Shaping a nanobody against the autoproteolytic subunit of DNA polymerase V

An arginine sits on a strand of this target, just past a run of aromatic residues, offering both a charged tip and a backbone that can pair with a binder's loop. The target is the autoproteolytic subunit of the translesion error-prone DNA polymerase V from Pseudomonadota, and the binder was a 124-residue nanobody. Every structure here, and every gain, loss or tie, is a computed estimate rather than a measurement.

Target: MVQGTVRAGFPSPADDFSVKRHDLNELLITHPSATFFWRVRGTSMLAAGIADGDILVVNRALVPHHGDIVVAEVDNDFTVKYLHKRAGRVKLRAADPTFPDIVFEDAEAQRLVVVGVVTSTIKRFR

Starting nanobody: QVQLQESGGGLEQAGDSLRLSCAASGLTGGLEPSGWFRQAPGKEREFVAYIIWSRGSTYYTNSVKGRFTISRDNAKNTVYLQMNSLKPEDTAVYYCARSLFYGTFKSEEDYDYWGQGTQVTVSS

Predicted complex (target, then binder):
């Protein structure tokens, strides 16, 4: 059984505080059956705040648009990049301009499979 | 605690087939990404195959493509490696592995849990 995330919530503070309890699943996950967690390898997206070892929240139910950060499969390898999709042209672009763009011509468009749209990154320090 | 146990290793002759099994126990919810690695004598452990989804996002290292098939049985929480047309070069200790997260799966550091290994020996 694919169980998305186990519901988690912060304990409510004592009576001295009027703080709404937050369920992290509600904050991060809009489509539980289409959401998964992706471990980042590499540094091409560091300027976007995505570091090696971060965990991405990835939503497969969203239609990818220009400017989204996506997890994509290209020639059986996975990568995390900006999706550039305008003027009939599709590219994957790193946040770091020293990395080359990955460009897809019309005949090569089937090399690209967008796995899902990245909606959040989770940094773990422990 | 998640534990992985390989079974099905043994001695085979070149051209034979063998199926390895990797059963998981413990708290295993969400542990769908699975892989097989192998370590030949005197060599570093190398990637063999992975399966990400029950229906077949699979990938194989070039030396086993067309001969080996990774599969899974979700009801038994077990991953299999069917090894056909065995060659002496396939002699190794085979390890199964599973990950808490999706991502890349061709490297050892992509996996969080490992089995103890099962020996496969293929003679000429």
């Amino acid at each position: 059984m694919v169980q998305g995330t186990v519901r988690a919530g912060f304990p409510s503070p004592a009576d001295d505080f009027s703080v709404k309890r937050h369920d992290l699943n509600e904050l991060l996950i809009t489509h539980p059956s289409a959401t998964f967690f992706w471990r980042v390898r590499g540094t091409s997206m560091l300027a976007a705040g995505i570091a090696d070892g971060d965990i991405l929240v990835v939503n497969r139910a969203l239609v990818p648009h220009h400017g989204d950060i996506v997890v994509a499969e290209v020639d059986n390898d996975f990568t995390v990049k900006y999706l550039h999709k305008r003027a009939g042209r599709v590219k994957l672009r790193a946040a770091d301009p020293t990395f080359p763009d990955i460009v897809f011509e019309d005949a090569e468009a089937q090399r690209l499979v967008v796995v899902g749209v990245v909606t959040s990154t989770i940094k773990r320090f422990r | 605690q998640v534990q992985l146990q390989e079974s099905g290793g043994g001695l085979e002759q070149a051209g034979d087939s063998l199926r390895l099994s990797c059963a998981a126990s413990g708290l295993t919810g969400g542990l769908e990404p699975s892989g097989w690695f192998r370590q030949a004598p005197g060599k570093e452990r190398e990637f063999v195959a992975y399966i990400i989804w029950s229906r077949g996002s699979t990938y194989y290292t070039n030396s086993v493509k067309g001969r080996f098939t990774i599969s899974r049985d979700n009801a038994k929480n077990t991953v299999y490696l069917q090894m056909n047309s065995l060659k002496p070069e396939d002699t190794a200790v085979y390890y199964c592995a599973r990950s808490l997260f999706y991502g890349t799966f061709k490297s050892e550091e992509d996996y969080d849990y490992w089995g103890q290994g099962t020996q496969v020996t293929v003679s000429s």

Numbering runs sequentially along each chain, without an antibody scheme. That arginine is the target's R39. In the starting model, the nanobody's CDR3 loop lay along it, while CDR2 reached the target's N76 and F78. Swaps were always in the nanobody, each made on the baseline, the best design so far.

The first variant combined Y59N and G103K. Y59, in CDR2, had rested against the target's N76, while G103, in CDR3, grazed its W38, R39 and F78. The predicted effect was negative, with no reliable binding pose. Losing the ring may have mattered, as may putting lysine beside an arginine.

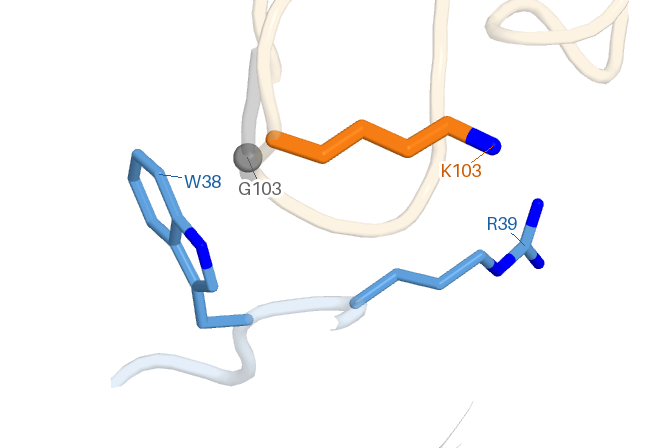
G103K beside W38 and R39, with the old side chain in gray, the new one in orange and target residues in blue. In every panel, a dashed line is a polar contact in that particular model; the description keeps to bonds found in a majority of the models.

E32Q in CDR1 came with T104N and F105G in CDR3. Only T104 had touched the target, lightly, at R41. This variant was expected to be a stronger binder and became the baseline. N104 packed against the target's F78, and the nanobody's S99 and K106 gained hydrogen bonds to R39 and the N76 backbone, respectively. The loop may have settled better, though no single swap can take credit.

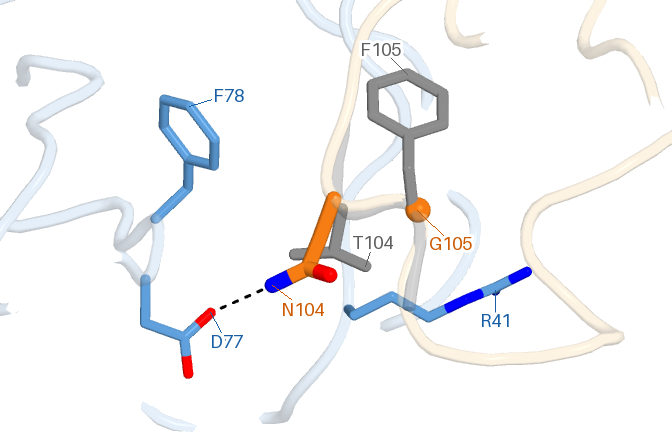
T104N and F105G with the target's R41, D77 and F78.

S99T, F101D and N104I changed the serine bonded to R39, the phenylalanine nestled among the target's F37, R39, I55 and R124, and the asparagine on F78. They were predicted to be very harmful, and no convincing pose emerged. Aspartate might seem suited to arginines, but probably could not replace the ring's packing.

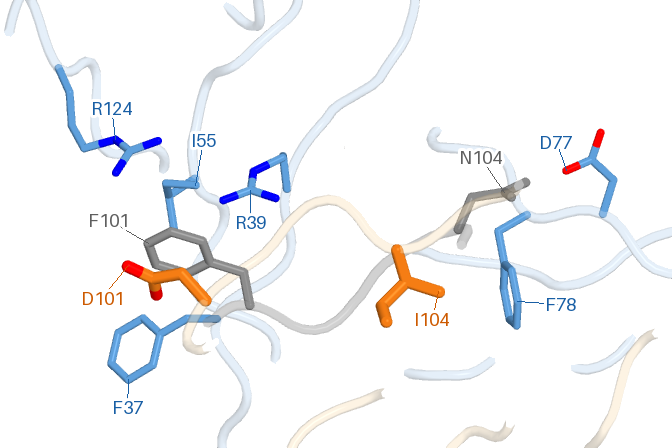
F101D and N104I, overlaid on the earlier pose, with the target's F37, R39, I55, F78 and R124.

Next came Y102K, G103K and D112V. Y102 had packed on the target's F36 and W38 and paired its backbone with F37 and R39. G103 brushed W38 and R39, and D112 formed a salt bridge with R39. A far weaker binder was expected, with no dependable pose. Adding positive charges and removing an acid plausibly suited this arginine-bearing surface poorly.

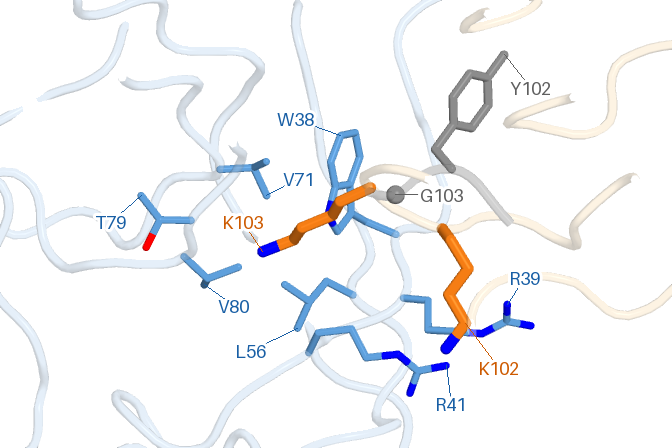
Y102K and G103K, overlaid on the earlier pose, near the target's W38, R39 and R41.

S54T, Y102S and K106R altered a CDR2 serine against the target's F36, the tyrosine on F36 and W38, and the lysine bonded to its N76 backbone. The predicted effect was negative, and the pose uncertain. Serine can make tyrosine's backbone bonds, so lost aromatic packing is one possible explanation.

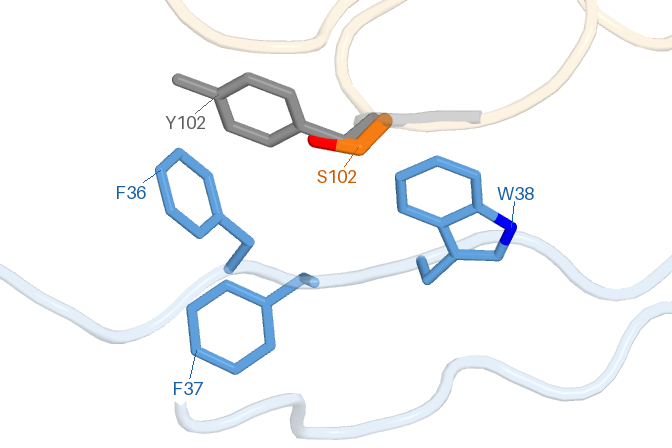
Y102S with the target's F36, F37 and W38.

E109Y and D110E lay farther along CDR3. E109 had skimmed the target's R39 and R41, while D110 hydrogen-bonded to the R39 backbone and formed a salt bridge with R41. The pair was predicted to be harmful. Y109 bonded to R41's backbone and E110 kept the salt bridge, but the bond to R39 disappeared, perhaps because it needed aspartate's shorter reach.

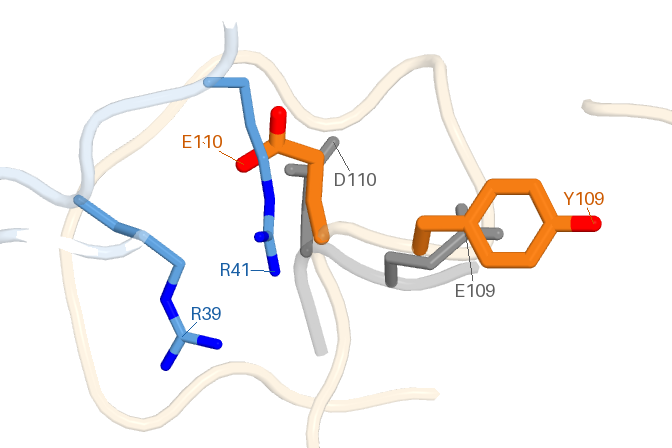
D110E and E109Y with the target's R39 and R41.

Another variant joined R55V, N104V and D110W. R55, in CDR2, had grazed the target's R60, E73 and V113, N104 lay on F78, and D110 held R39 and R41. The predicted effect was strongly negative, leaving no trustworthy pose. Tryptophan cannot reproduce aspartate's salt bridge, a likely part of the cost.

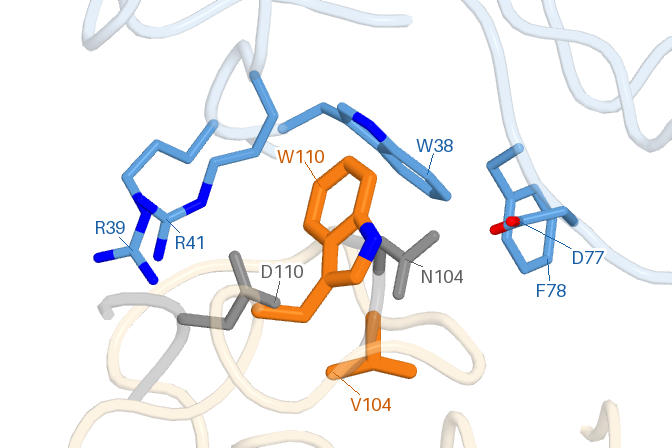
D110W and N104V with the target's R39, R41, D77 and F78.

F101W enlarged the ring among the target's F37, R39, I55 and R124, and N104K replaced the asparagine on F78. This was expected to be a much weaker binder, and it could not be placed reliably. The larger ring may not have fitted, or lysine may have been unwelcome.

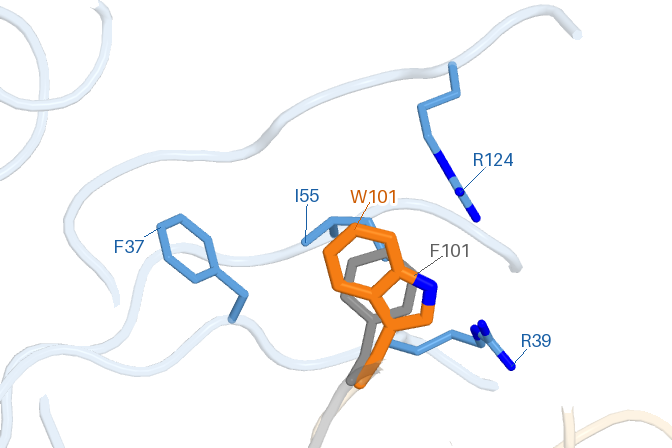
F101W among the target's F37, R39, I55 and R124.

Y59F, N104Q and D112N were chemically modest swaps. Y59 by now hydrogen-bonded to the target's E73 and packed on N76 and F78, N104 touched F78, and D112 paired with R39. Together they were predicted to be very harmful, with no credible pose. The missing hydroxyl and charge suggest that similar shape was not enough.

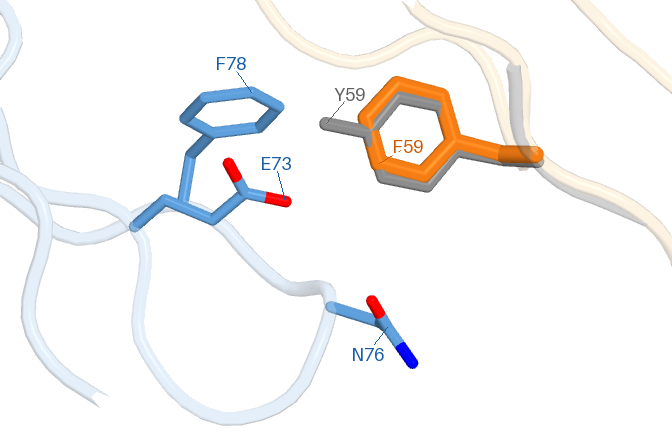
Y59F, overlaid on the earlier pose, with the target's E73, N76 and F78.

F101Y added a hydroxyl to the ring by the target's I55 and R124, while G103F put a ring where glycine had brushed W38 and R39. The predicted effect was sharply negative, and the pose unresolved. Crowding at either position could explain it.

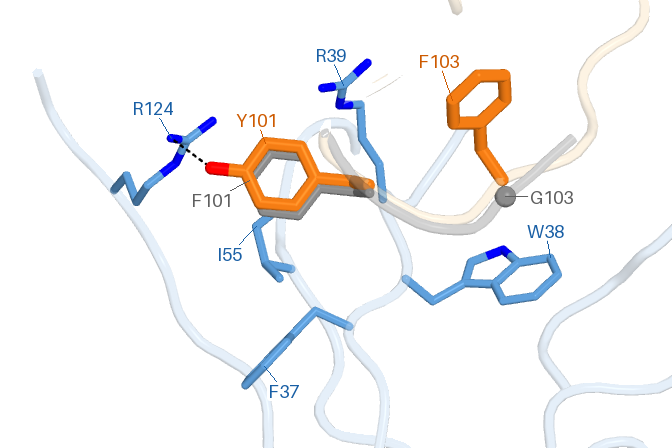
F101Y and G103F with the target's F37, W38, R39, I55 and R124.

R55G removed the arginine skimming the target's R60, E73 and V113, and K106R replaced the lysine bonded to its N76 backbone. The pair was predicted to be helpful and was carried forward. G55 made no lasting contact, while R106 kept the hydrogen bond and added a salt bridge to the target's D77. That bridge, or relief from repulsion near R60, may have contributed.

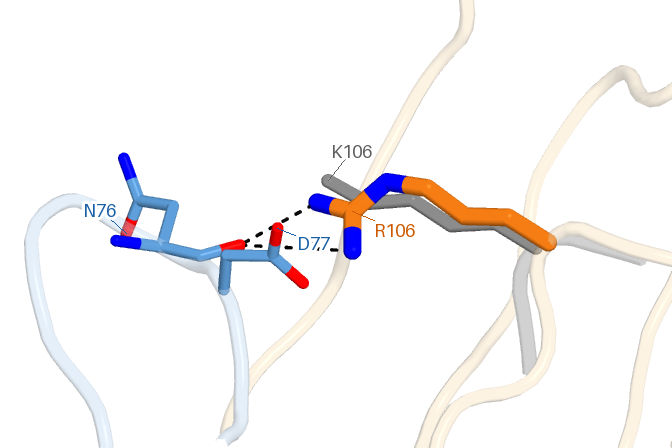
K106R with the target's N76 and D77.

W53G and F101P replaced a CDR2 tryptophan grazing the target's V115 and the phenylalanine against F37, R39, I55 and R124. A much weaker binder was expected, and no clear pose appeared. Besides the loss of both aromatics, proline may have distorted the backbone next to the nanobody's Y102.

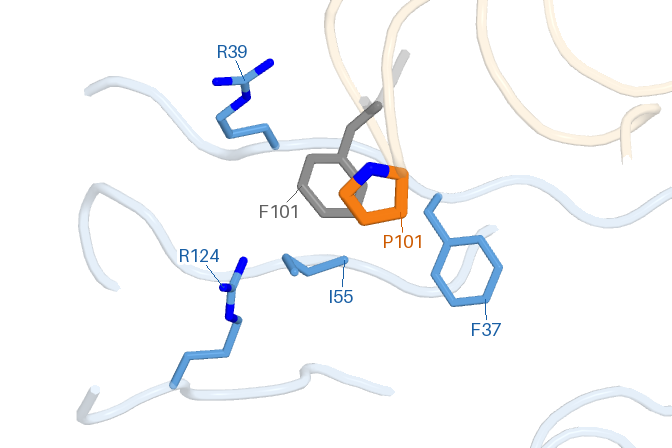
F101P with the target's F37, R39, I55 and R124.

G103S changed the glycine near the target's W38 and R39, while R106K reverted the arginine holding N76 and D77. This was predicted to be harmless, roughly a tie, and the baseline stayed. S103 made only light contacts, and K106 kept the N76 bond without the salt bridge. Apparently serine fitted and the bridge was dispensable, unless their effects cancelled.

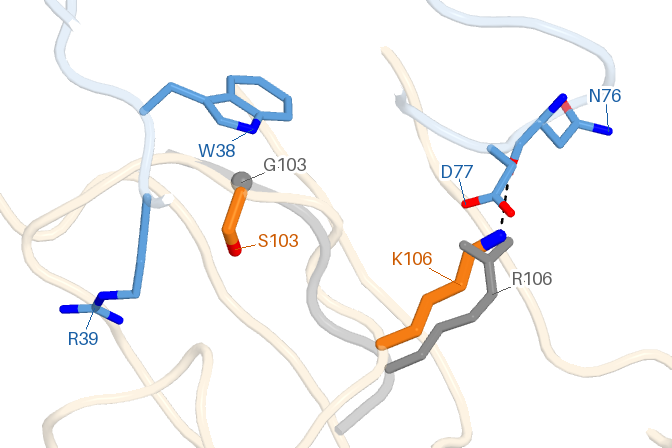
R106K and G103S with the target's W38, R39, N76 and D77.

L100N and G103A involved CDR3 residues that had only brushed the target, both at R39 and the glycine also at W38. The predicted effect was negative. N100 lost touch, while A103 kept glycine's light contacts. Since serine had seemed to fit at 103, size alone was an unlikely cause, and the contacts left the result unexplained.

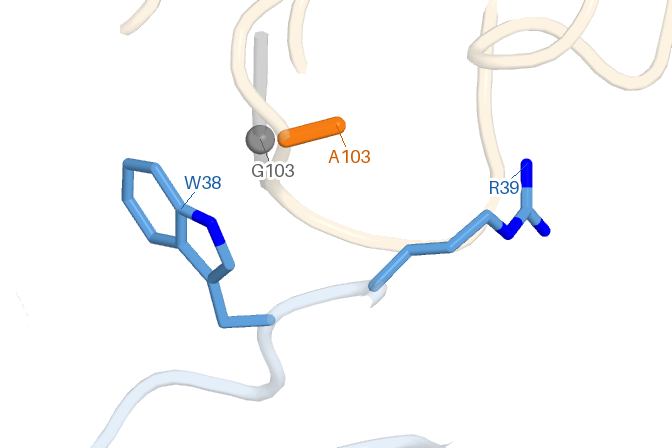
G103A beside the target's W38 and R39.

L100E replaced the same leucine near the target's R39, alongside S107K at a CDR3 position with no regular contact. The variant was expected to be a stronger binder and became the baseline. Neither new residue touched the target consistently. Longer-range attraction between glutamate and the target's arginines is only a guess.

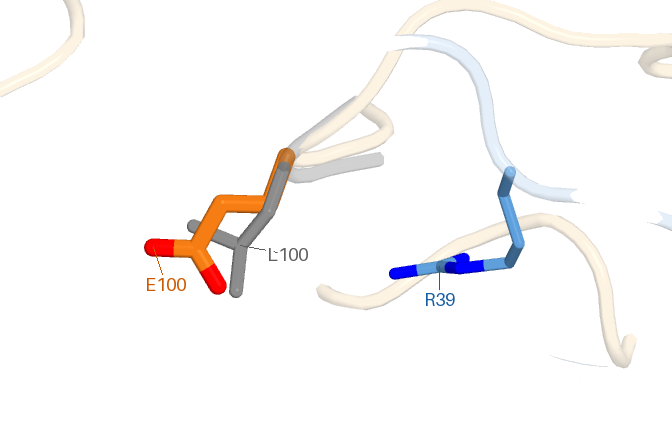
L100E near the target's R39.

G29F and L31N changed CDR1 residues that stood clear of the target. Their predicted effect was positive, and both were kept. They still made no steady contact, but the nanobody's W53 took over packing on the target's W38 and F78 from I52, and F101 left F37. The benefit was probably indirect, through rearranged loops.

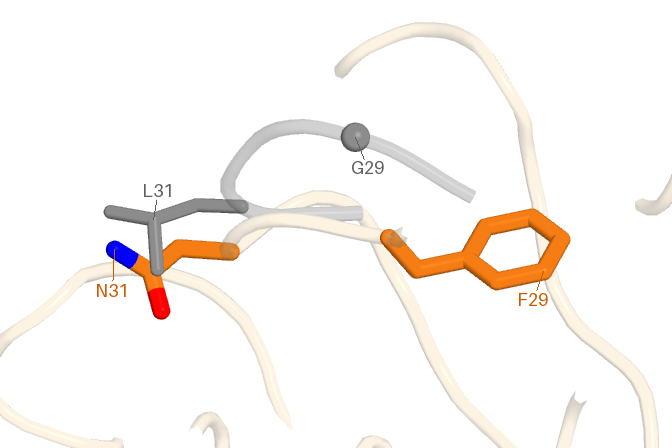
G29F and L31N, with the old binder overlaid on the new pose and no target residue close enough to draw.

G103T and N104L altered the glycine skimming the target's W38, R39 and F78 and the asparagine now hydrogen-bonded to D77. They were predicted to be very harmful, with no reliable pose. Branched threonine may have crowded the strand, and leucine's side chain cannot make asparagine's bond.

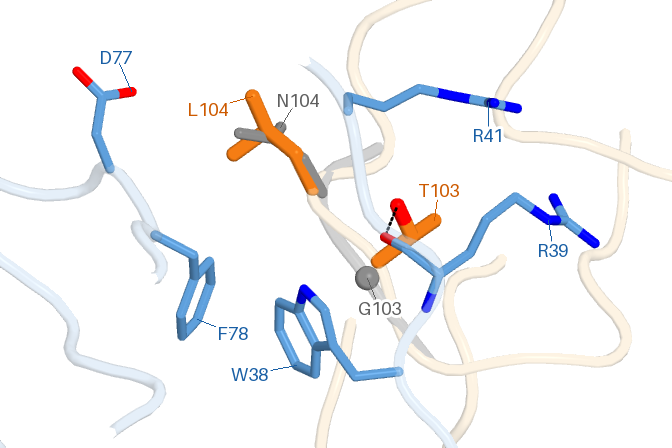
N104L and G103T with the target's W38, R39, D77 and F78.

The best design overall carried G29F, L31N, E32Q, R55G, L100E, T104N, F105G, K106R and S107K. It was expected to be a far stronger binder than the start, and its interface was modelled with confidence.

Final nanobody: QVQLQESGGGLEQAGDSLRLSCAASGLTFGNQPSGWFRQAPGKEREFVAYIIWSGGSTYYTNSVKGRFTISRDNAKNTVYLQMNSLKPEDTAVYYCARSEFYGNGRKEEDYDYWGQGTQVTVSS

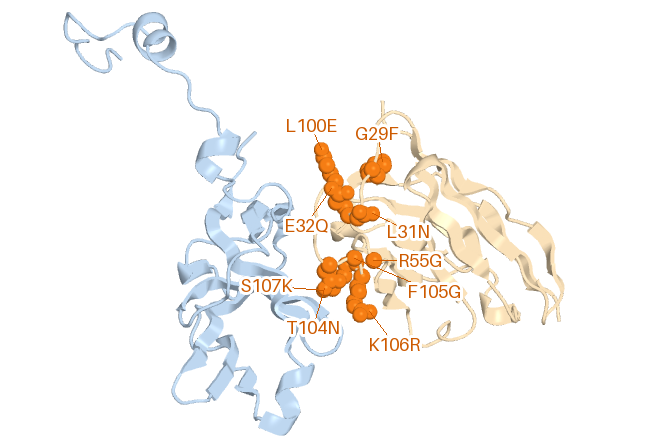
The final complex, with the target in pale blue, the nanobody in pale orange and side chains changed from the start as orange spheres.

Because swaps always came in groups, single-position preferences remain inferences. The predictions favor aromatic packing along the target's strand: nanobody F101 against R39, I55 and R124, and Y102 on F36 and W38, its backbone paired with F37 and R39. In CDR2, they favor W53 against the target's F36, W38, F78 and V115, and Y59 on N76 and F78 with a hydrogen bond to E73.

They also favor aspartates at nanobody positions 110 and 112 for the target's R41 and R39, asparagine at 104 for D77, and arginine or lysine at 106 for the N76 backbone. Position 103 looked best as glycine or serine. The predictions argue against bulk there, against replacing F101, Y102 or N104, and against disturbing the aspartates facing the target's arginines.